# Design review of a minibinder against the glucose-specific IIA component

The target is the glucose-specific IIA component of the phosphotransferase system, from the Terrabacteria group, and the sequence used may be one domain of the protein. Its binding site combines nonpolar side chains, including phenylalanines, leucines, valines and a methionine, with histidines, asparagines and several acidic residues.

Target sequence: MRRSSFAIWQAQEGLAVVFGLFGKRSKPVTVAAPLAGEVRPISEAPDPVFAEKMLGDGFCVFPAAVDRTTVVSPVDGEVVNLFPTGHAVGLRTPDGLEVLVHVGIDTVKLQGRGFRALVAQGDRVSAGQPMLEVDLGSIQSDVPSLATPVLLTNLDDKRTWRLDRQGKVEAGEPVATVDP

Starting binder, 67 residues: MTYEEREKRLYRIMRRRIKKAGMPDESFKKALEKISDPDLPDFLIKNFNEKQLDKFFKQLVELLKKQ

Backbone model:
């Protein structure tokens, strides 16, 4: 049966109900914290490329702990970019939203030291699923910050979002909502 | 579009924004060095469309002028 059959939608101005059959594309996306720490707006990231939203709007997590940490997926989706050094992961949700998690500032200069990928490009992941192991303690003194941007990299100018909370969070805790 | 075509598009847009800003051609190297993540150009090539690239390089040029 084709989902275009109109048993319900031909009866009324229930266009929202009819397009609710396409509803996976109309549902909000929840964006979770990829690691524990303090959530702040992306404008507080200690790097102007991130803070000026050059890669997109979003938020930044400032980790409190400097131990070995598991970085988790902020969304349900597919791994579409796994940076070769393992410091950043790009994800795409079912509705096409792309989210980039960039662990720390200038961490690419470590050439993978302290990072281990738990996923591969093309993998499907759920929000809260481990993606990286990071030894924050071993790298802390070698980079200017462990602040971890979470960026909405292809957010259409008309697609709204909100930062639902700031302050202390655990890994996997909902932080932001991207509207349909 | 091939990766090579996307790469050429990225550099074309970057050079256009540098020229429009009245910056010298040497600013091309400085623009790339300001992107401190050497994997970032590859990410942009693969994932940013022309509108996103134009906005990115417009902002990068503005950032470089503040230095």

Nothing here is measured in a laboratory: the structures are computed, and each effect is judged by how a structure prediction rates the interface.

In the starting model, the binder's second helix lies by target Asp106 and Val108, its third helix covers target Leu55 and Phe83, and its fourth runs along target Met54 toward Pro48. Each step alters the reference, meaning the best design so far, and is compared with it. Changes always refer to binder residues.

Step 1. Pro38Leu, in the second helix, is predicted to stabilize the complex strongly. The proline rests against target Val108, whereas the leucine reaches target Val49 and Phe50. Binder Asp39 also gains contact with target His87, while binder Asp37 eases away from Val108. The likely explanation is that a longer, more flexible nonpolar side chain covers a hydrophobic patch that the proline ring cannot reach. This design becomes the reference.

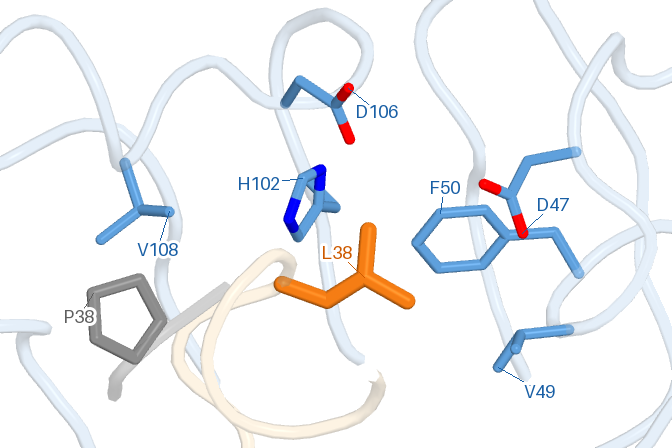
Pro38Leu near target Val49, Phe50 and Val108, with the old binder laid onto the new pose, the old side chain in gray, the new one in orange and target residues in blue. In every panel, a dashed line is a polar contact in that particular model; the text goes by what most predictions agree on, which may be fewer bonds.

Step 2. Leu38Ile, at the same position, is predicted to be deleterious. Isoleucine keeps the contact with target Val49 but loses Phe50. The two side chains are equally large and similarly hydrophobic, so shape probably matters: isoleucine branches next to the backbone, while leucine carries its bulk farther out. Leu38 stays.

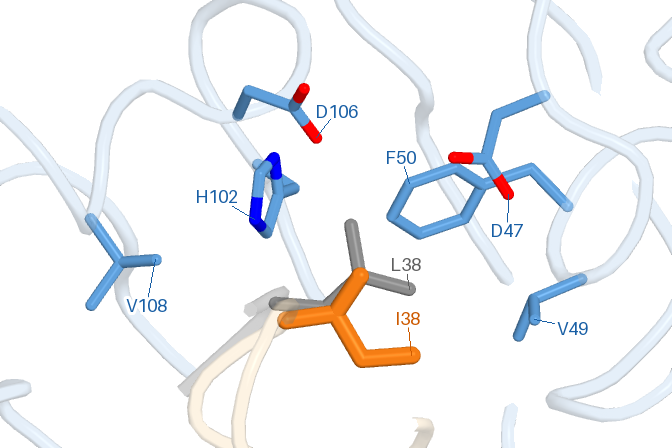
Leu38Ile with target Val49, Phe50 and their neighbors.

Step 3. Asp37Trp in the second helix and Leu60Met in the fourth are together predicted to destabilize the complex greatly. Asp37 only grazes target Val108 and Lys109, while the tryptophan lies against Asp106 and Lys109 and hydrogen bonds to Asp106. Met60 meets target Met54 just as the leucine does. These contacts do not account for the loss, and neither change can be singled out. Both are dropped.

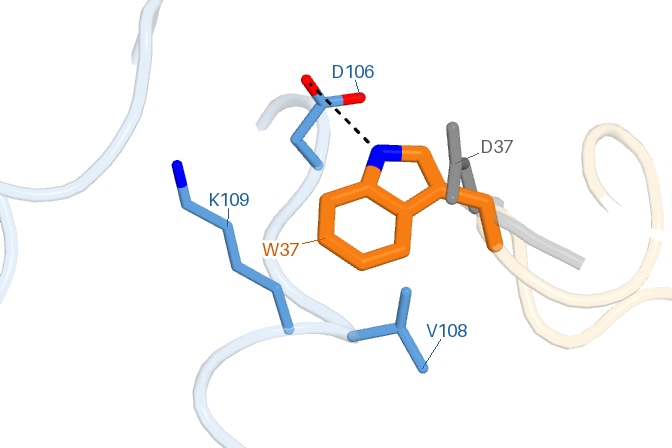
Asp37Trp beside target Asp106, Val108 and Lys109.

Step 4. Asp39Lys, in the loop after the second helix, with Phe43Leu in the third helix, is predicted to be highly deleterious. Despite the reversed charge, Lys39 retains the aspartate's contacts with target Phe83, His87 and Val108. Phe43 sits against target Asn81, Phe83, Leu100 and Thr153, but the smaller leucine only skims this surface. Hydrogen bonds from binder Asn47, Gln52 and Gln59 also disappear. Losing the ring may loosen the surrounding interface, although the charge reversal could contribute. The reference is unchanged.

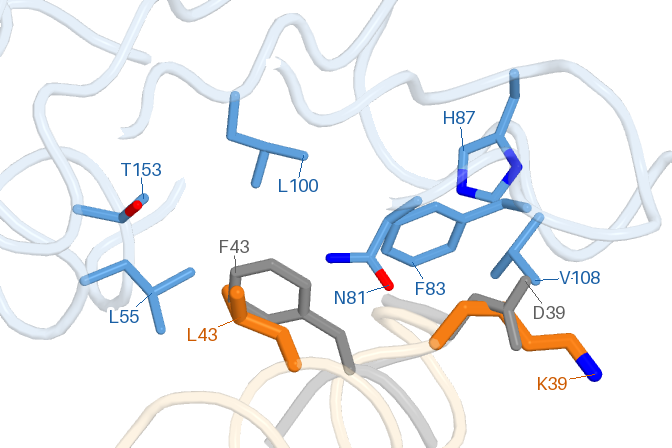
Asp39Lys and Phe43Leu with target Asn81, Phe83, His87, Leu100, Val108 and Thr153.

Step 5. With Phe48Ile, in the loop between the third and fourth helices, the complex is predicted to be far less stable. The phenylalanine covers target Leu55, whereas isoleucine finds no lasting partner. Binder Lys34 and Leu38 gain contacts, but Phe43 leaves target Asn81 and Gln59 loses its hydrogen bond to the backbone of target Glu52. Hydrophobicity alone seems insufficient here, probably because reaching Leu55 takes a side chain as long as phenylalanine. Phe48 is retained.

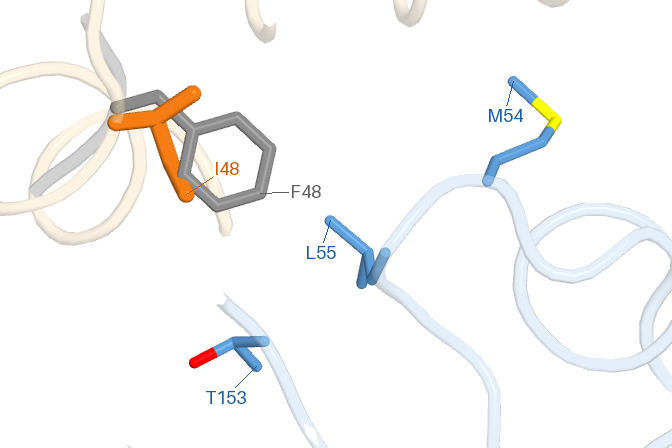
Phe48Ile near target Met54, Leu55 and Thr153.

Step 6. Asn47Ile in the third helix and Gln59Phe in the fourth are predicted to be strongly deleterious as a pair. Ile47 touches target Val80 and Asn81 but cannot make the asparagine's hydrogen bond to Asn81. Phe59 remains against target Met54 but gives up the glutamine's bond to the Glu52 backbone. Binder Leu38 gains a backbone hydrogen bond to target His102, and Phe48 reaches target Thr153. These gains apparently do not repay the lost polar pairings, though the cost cannot be divided between the changes. Neither is kept.

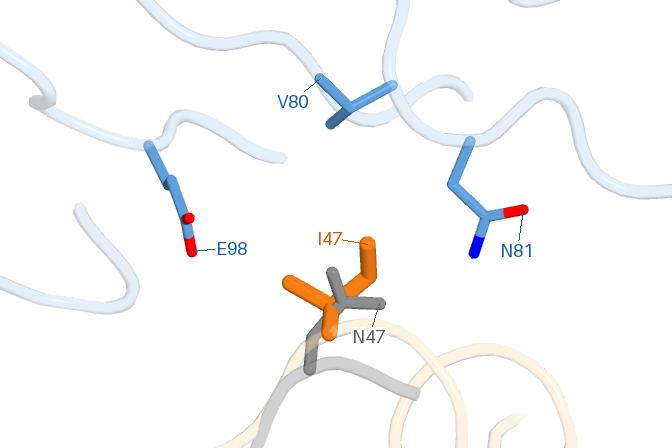
Asn47Ile beside target Val80, Asn81 and Glu98.

Step 7. Leu60Arg, in the fourth helix, is predicted to destabilize the complex severely. Arginine still touches target Met54, but brings a charge to what was a nonpolar contact, which is a plausible cost. Distant contacts shift too: binder Lys34 forms a salt bridge with target Asp106, Leu38's backbone bonds to target His102, and binder Asp37 comes close to the like-charged Asp106. The reference keeps Leu60.

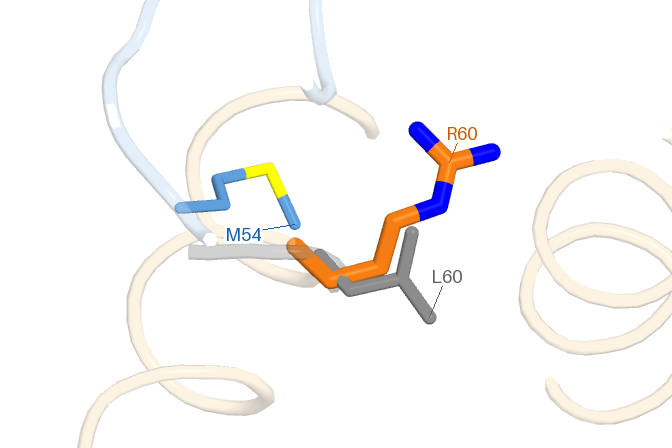
Leu60Arg next to target Met54.

Step 8. For Leu40Arg in the third helix combined with Leu60Ile, the predicted effect is strongly deleterious. Leu40 lies against target Leu55, while the arginine settles on no target residue. Ile60 preserves the contact with target Met54. Binder Asp39 loses target His87, and Gln59 loses its bond to the target backbone. Removing nonpolar cover from Leu55 is a reasonable suspect, but the altered shape at position 60 may also matter. Both changes are discarded.

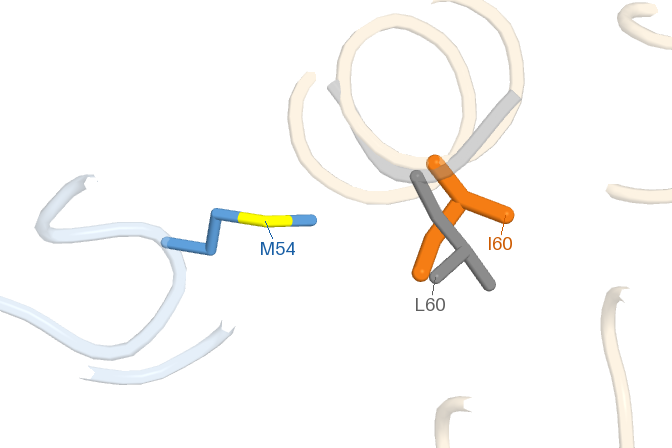
Leu60Ile next to target Met54.

Step 9. Leu38Lys, together with Gln52Leu in the fourth helix, is predicted to destabilize the complex substantially. Lys38 still lies along target Val49 and Phe50 and adds salt bridges to Asp47 and Asp106. Leu52 cannot reproduce the glutamine's hydrogen bond to the backbone of target Thr153. Binder Asp39, Phe43 and Phe48 lose target His87, Thr153 and Leu55, respectively. The new charge pairs seem unable to offset these losses, and which change causes them is unresolved. The reference stands.

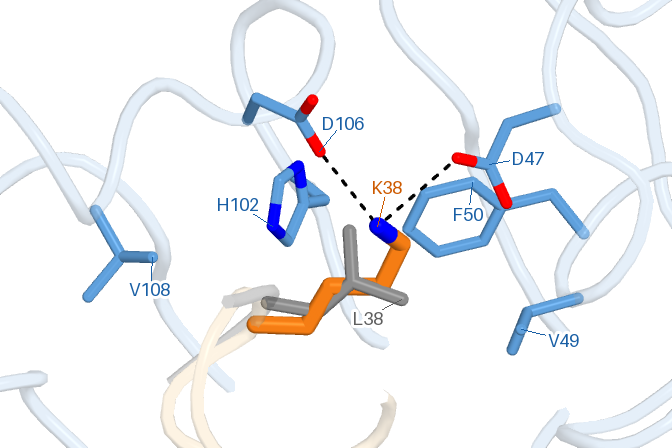
Leu38Lys among target Asp47, Val49, Phe50 and Asp106.

Step 10. Ser36Thr in the second helix, paired with Leu40Gln, is predicted to be deleterious. Serine and threonine both just brush target Val108, while the glutamine gives up the leucine's contact with target Leu55. As with arginine in step 8, a polar residue at position 40 fails to hold Leu55, which suggests a need for a nonpolar one without proving it. The pair is not adopted.

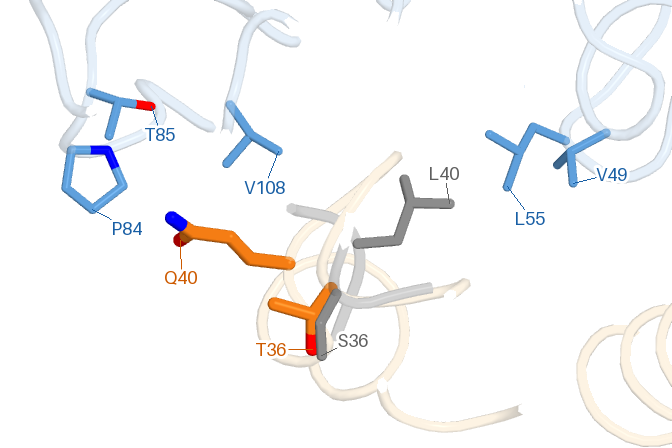
Ser36Thr and Leu40Gln with target Val49, Leu55, Pro84, Thr85 and Val108.

Step 11. Phe43Tyr, in the third helix, is predicted to be neutral. The ring stays against target Asn81, Phe83 and Leu100, and the contact with Thr153 becomes a hydrogen bond. The added hydroxyl appears to fit, but its bond may only repay the cost of shedding water. With no clear gain, Phe43 remains.

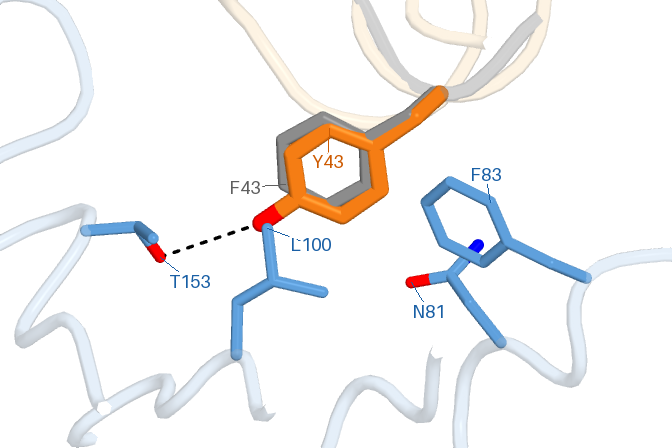
Phe43Tyr against target Asn81, Phe83, Leu100 and Thr153.

Step 12. Lys46Asn in the third helix and Gln52His are jointly predicted to destabilize the complex. Lys46 has only a marginal contact with target Asn81, and the asparagine makes none that persists. Histidine loses the glutamine's hydrogen bond to the target Thr153 backbone, perhaps because its rigid ring cannot place a donor in the same spot. That is the more evident loss, though neither change is tested alone. Neither carries forward.

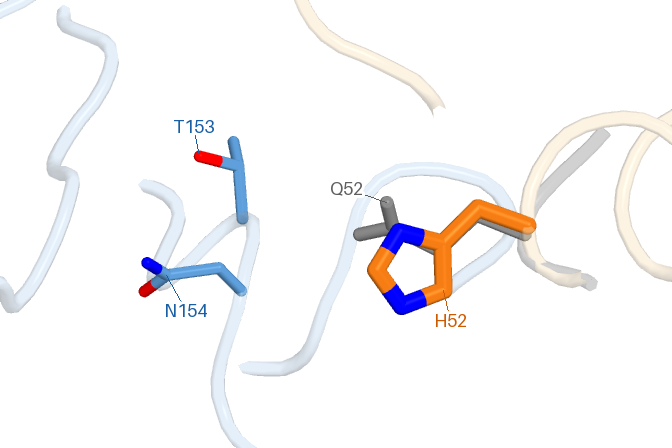
Gln52His near target Thr153 and Asn154.

Step 13. The third-helix pair Phe43Ile and Leu44Phe is predicted to be very deleterious. Ile43 keeps target Phe83 and Leu100 but no longer reaches Asn81 or Thr153. Phe44 presses on target Leu55, which the leucine scarcely reaches. Binder Lys34 gains target Val49, while Gln59 loses its bond to the target backbone. Read with steps 4 and 11, this suggests that position 43 needs a broad ring, although crowding by Phe44 is also possible. The reference is left as it is.

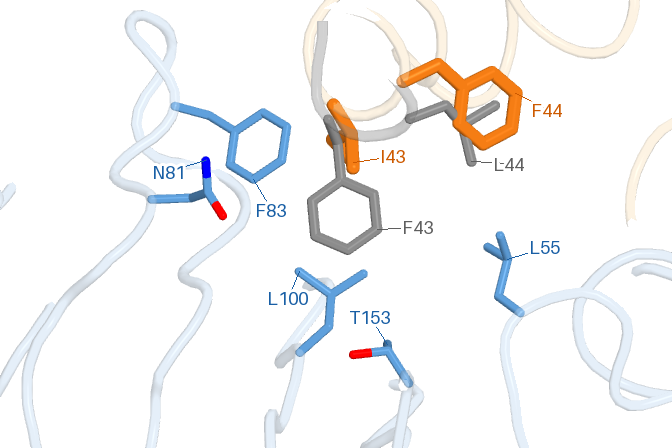
Phe43Ile and Leu44Phe with target Leu55, Asn81, Phe83, Leu100 and Thr153.

Step 14. Combining Leu40Ser with Phe48Ala is predicted to destabilize the complex greatly. Both original side chains cover target Leu55, and both replacements are much smaller. The model cannot place this binder reliably, so its contacts cannot be interpreted. The result is consistent with Leu55 being an anchor, and both changes are rejected.

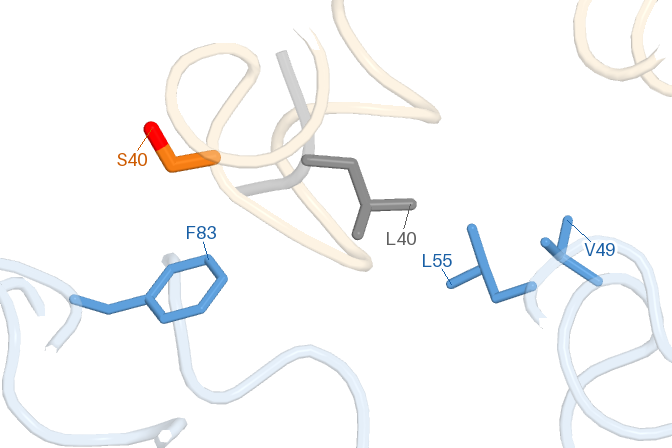
Leu40Ser with target Val49, Leu55 and Phe83.

Step 15. Leu63Tyr and Lys66Arg, both late in the fourth helix, are together predicted to be beneficial. Tyrosine keeps the leucine's contact with target Pro48 and extends to Met54. Arginine forms a salt bridge with target Glu52, which the lysine only approaches. Binder Lys34, Leu38 and Phe48 also gain target Val49, Asp47 and Thr153, respectively. Broader nonpolar cover and a better placed charge could each help, so the credit belongs to the pair. This design becomes the reference.

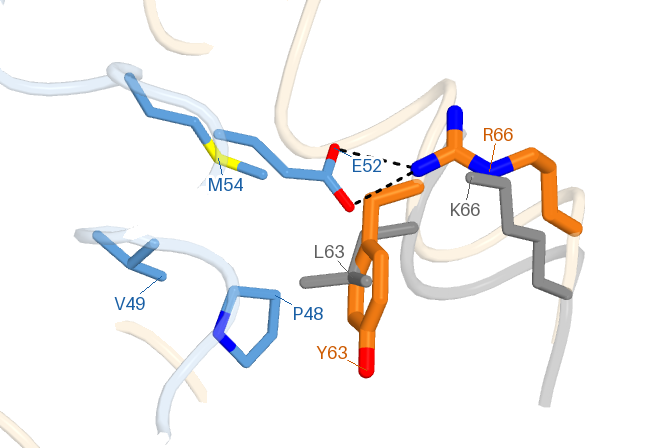
Leu63Tyr and Lys66Arg with target Pro48, Val49, Glu52 and Met54.

The best design overall carries Pro38Leu, Leu63Tyr and Lys66Arg. It is predicted to form a far more stable complex than the starting binder, and its interface is modelled with confidence.

Final sequence: MTYEEREKRLYRIMRRRIKKAGMPDESFKKALEKISDLDLPDFLIKNFNEKQLDKFFKQLVEYLKRQ

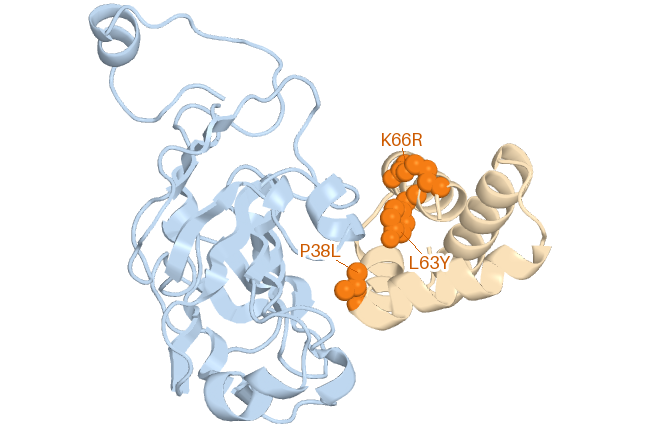
The whole final complex, with the target in pale blue, the binder in pale orange and the side chains that differ from the start as orange spheres.

For this target, the predictions favor well-fitted nonpolar cover. Binder position 38 does best with leucine over target Val49 and Phe50. Position 43 accepts phenylalanine or tyrosine over target Phe83 and Leu100. Binder Leu40 and Phe48 cover target Leu55, Leu60 rests on Met54, and Phe56, which is never varied, touches both. Tyr63 extends this cover across target Pro48 and Met54.

Around that core, the favored design keeps binder Asn47, Gln52 and Gln59 hydrogen bonded to target Asn81 and the backbones of Thr153 and Glu52. Binder Lys34, Lys55 and Arg66 pair with target Asp47, Asp157 and Glu52, although none of these polar interactions is tested in isolation. The predictions argue most directly against isoleucine at 38 or 48 and arginine at 60. Paired changes also caution against polar residues at 40, aliphatic residues at 43, and giving up those hydrogen bonds for extra contacts.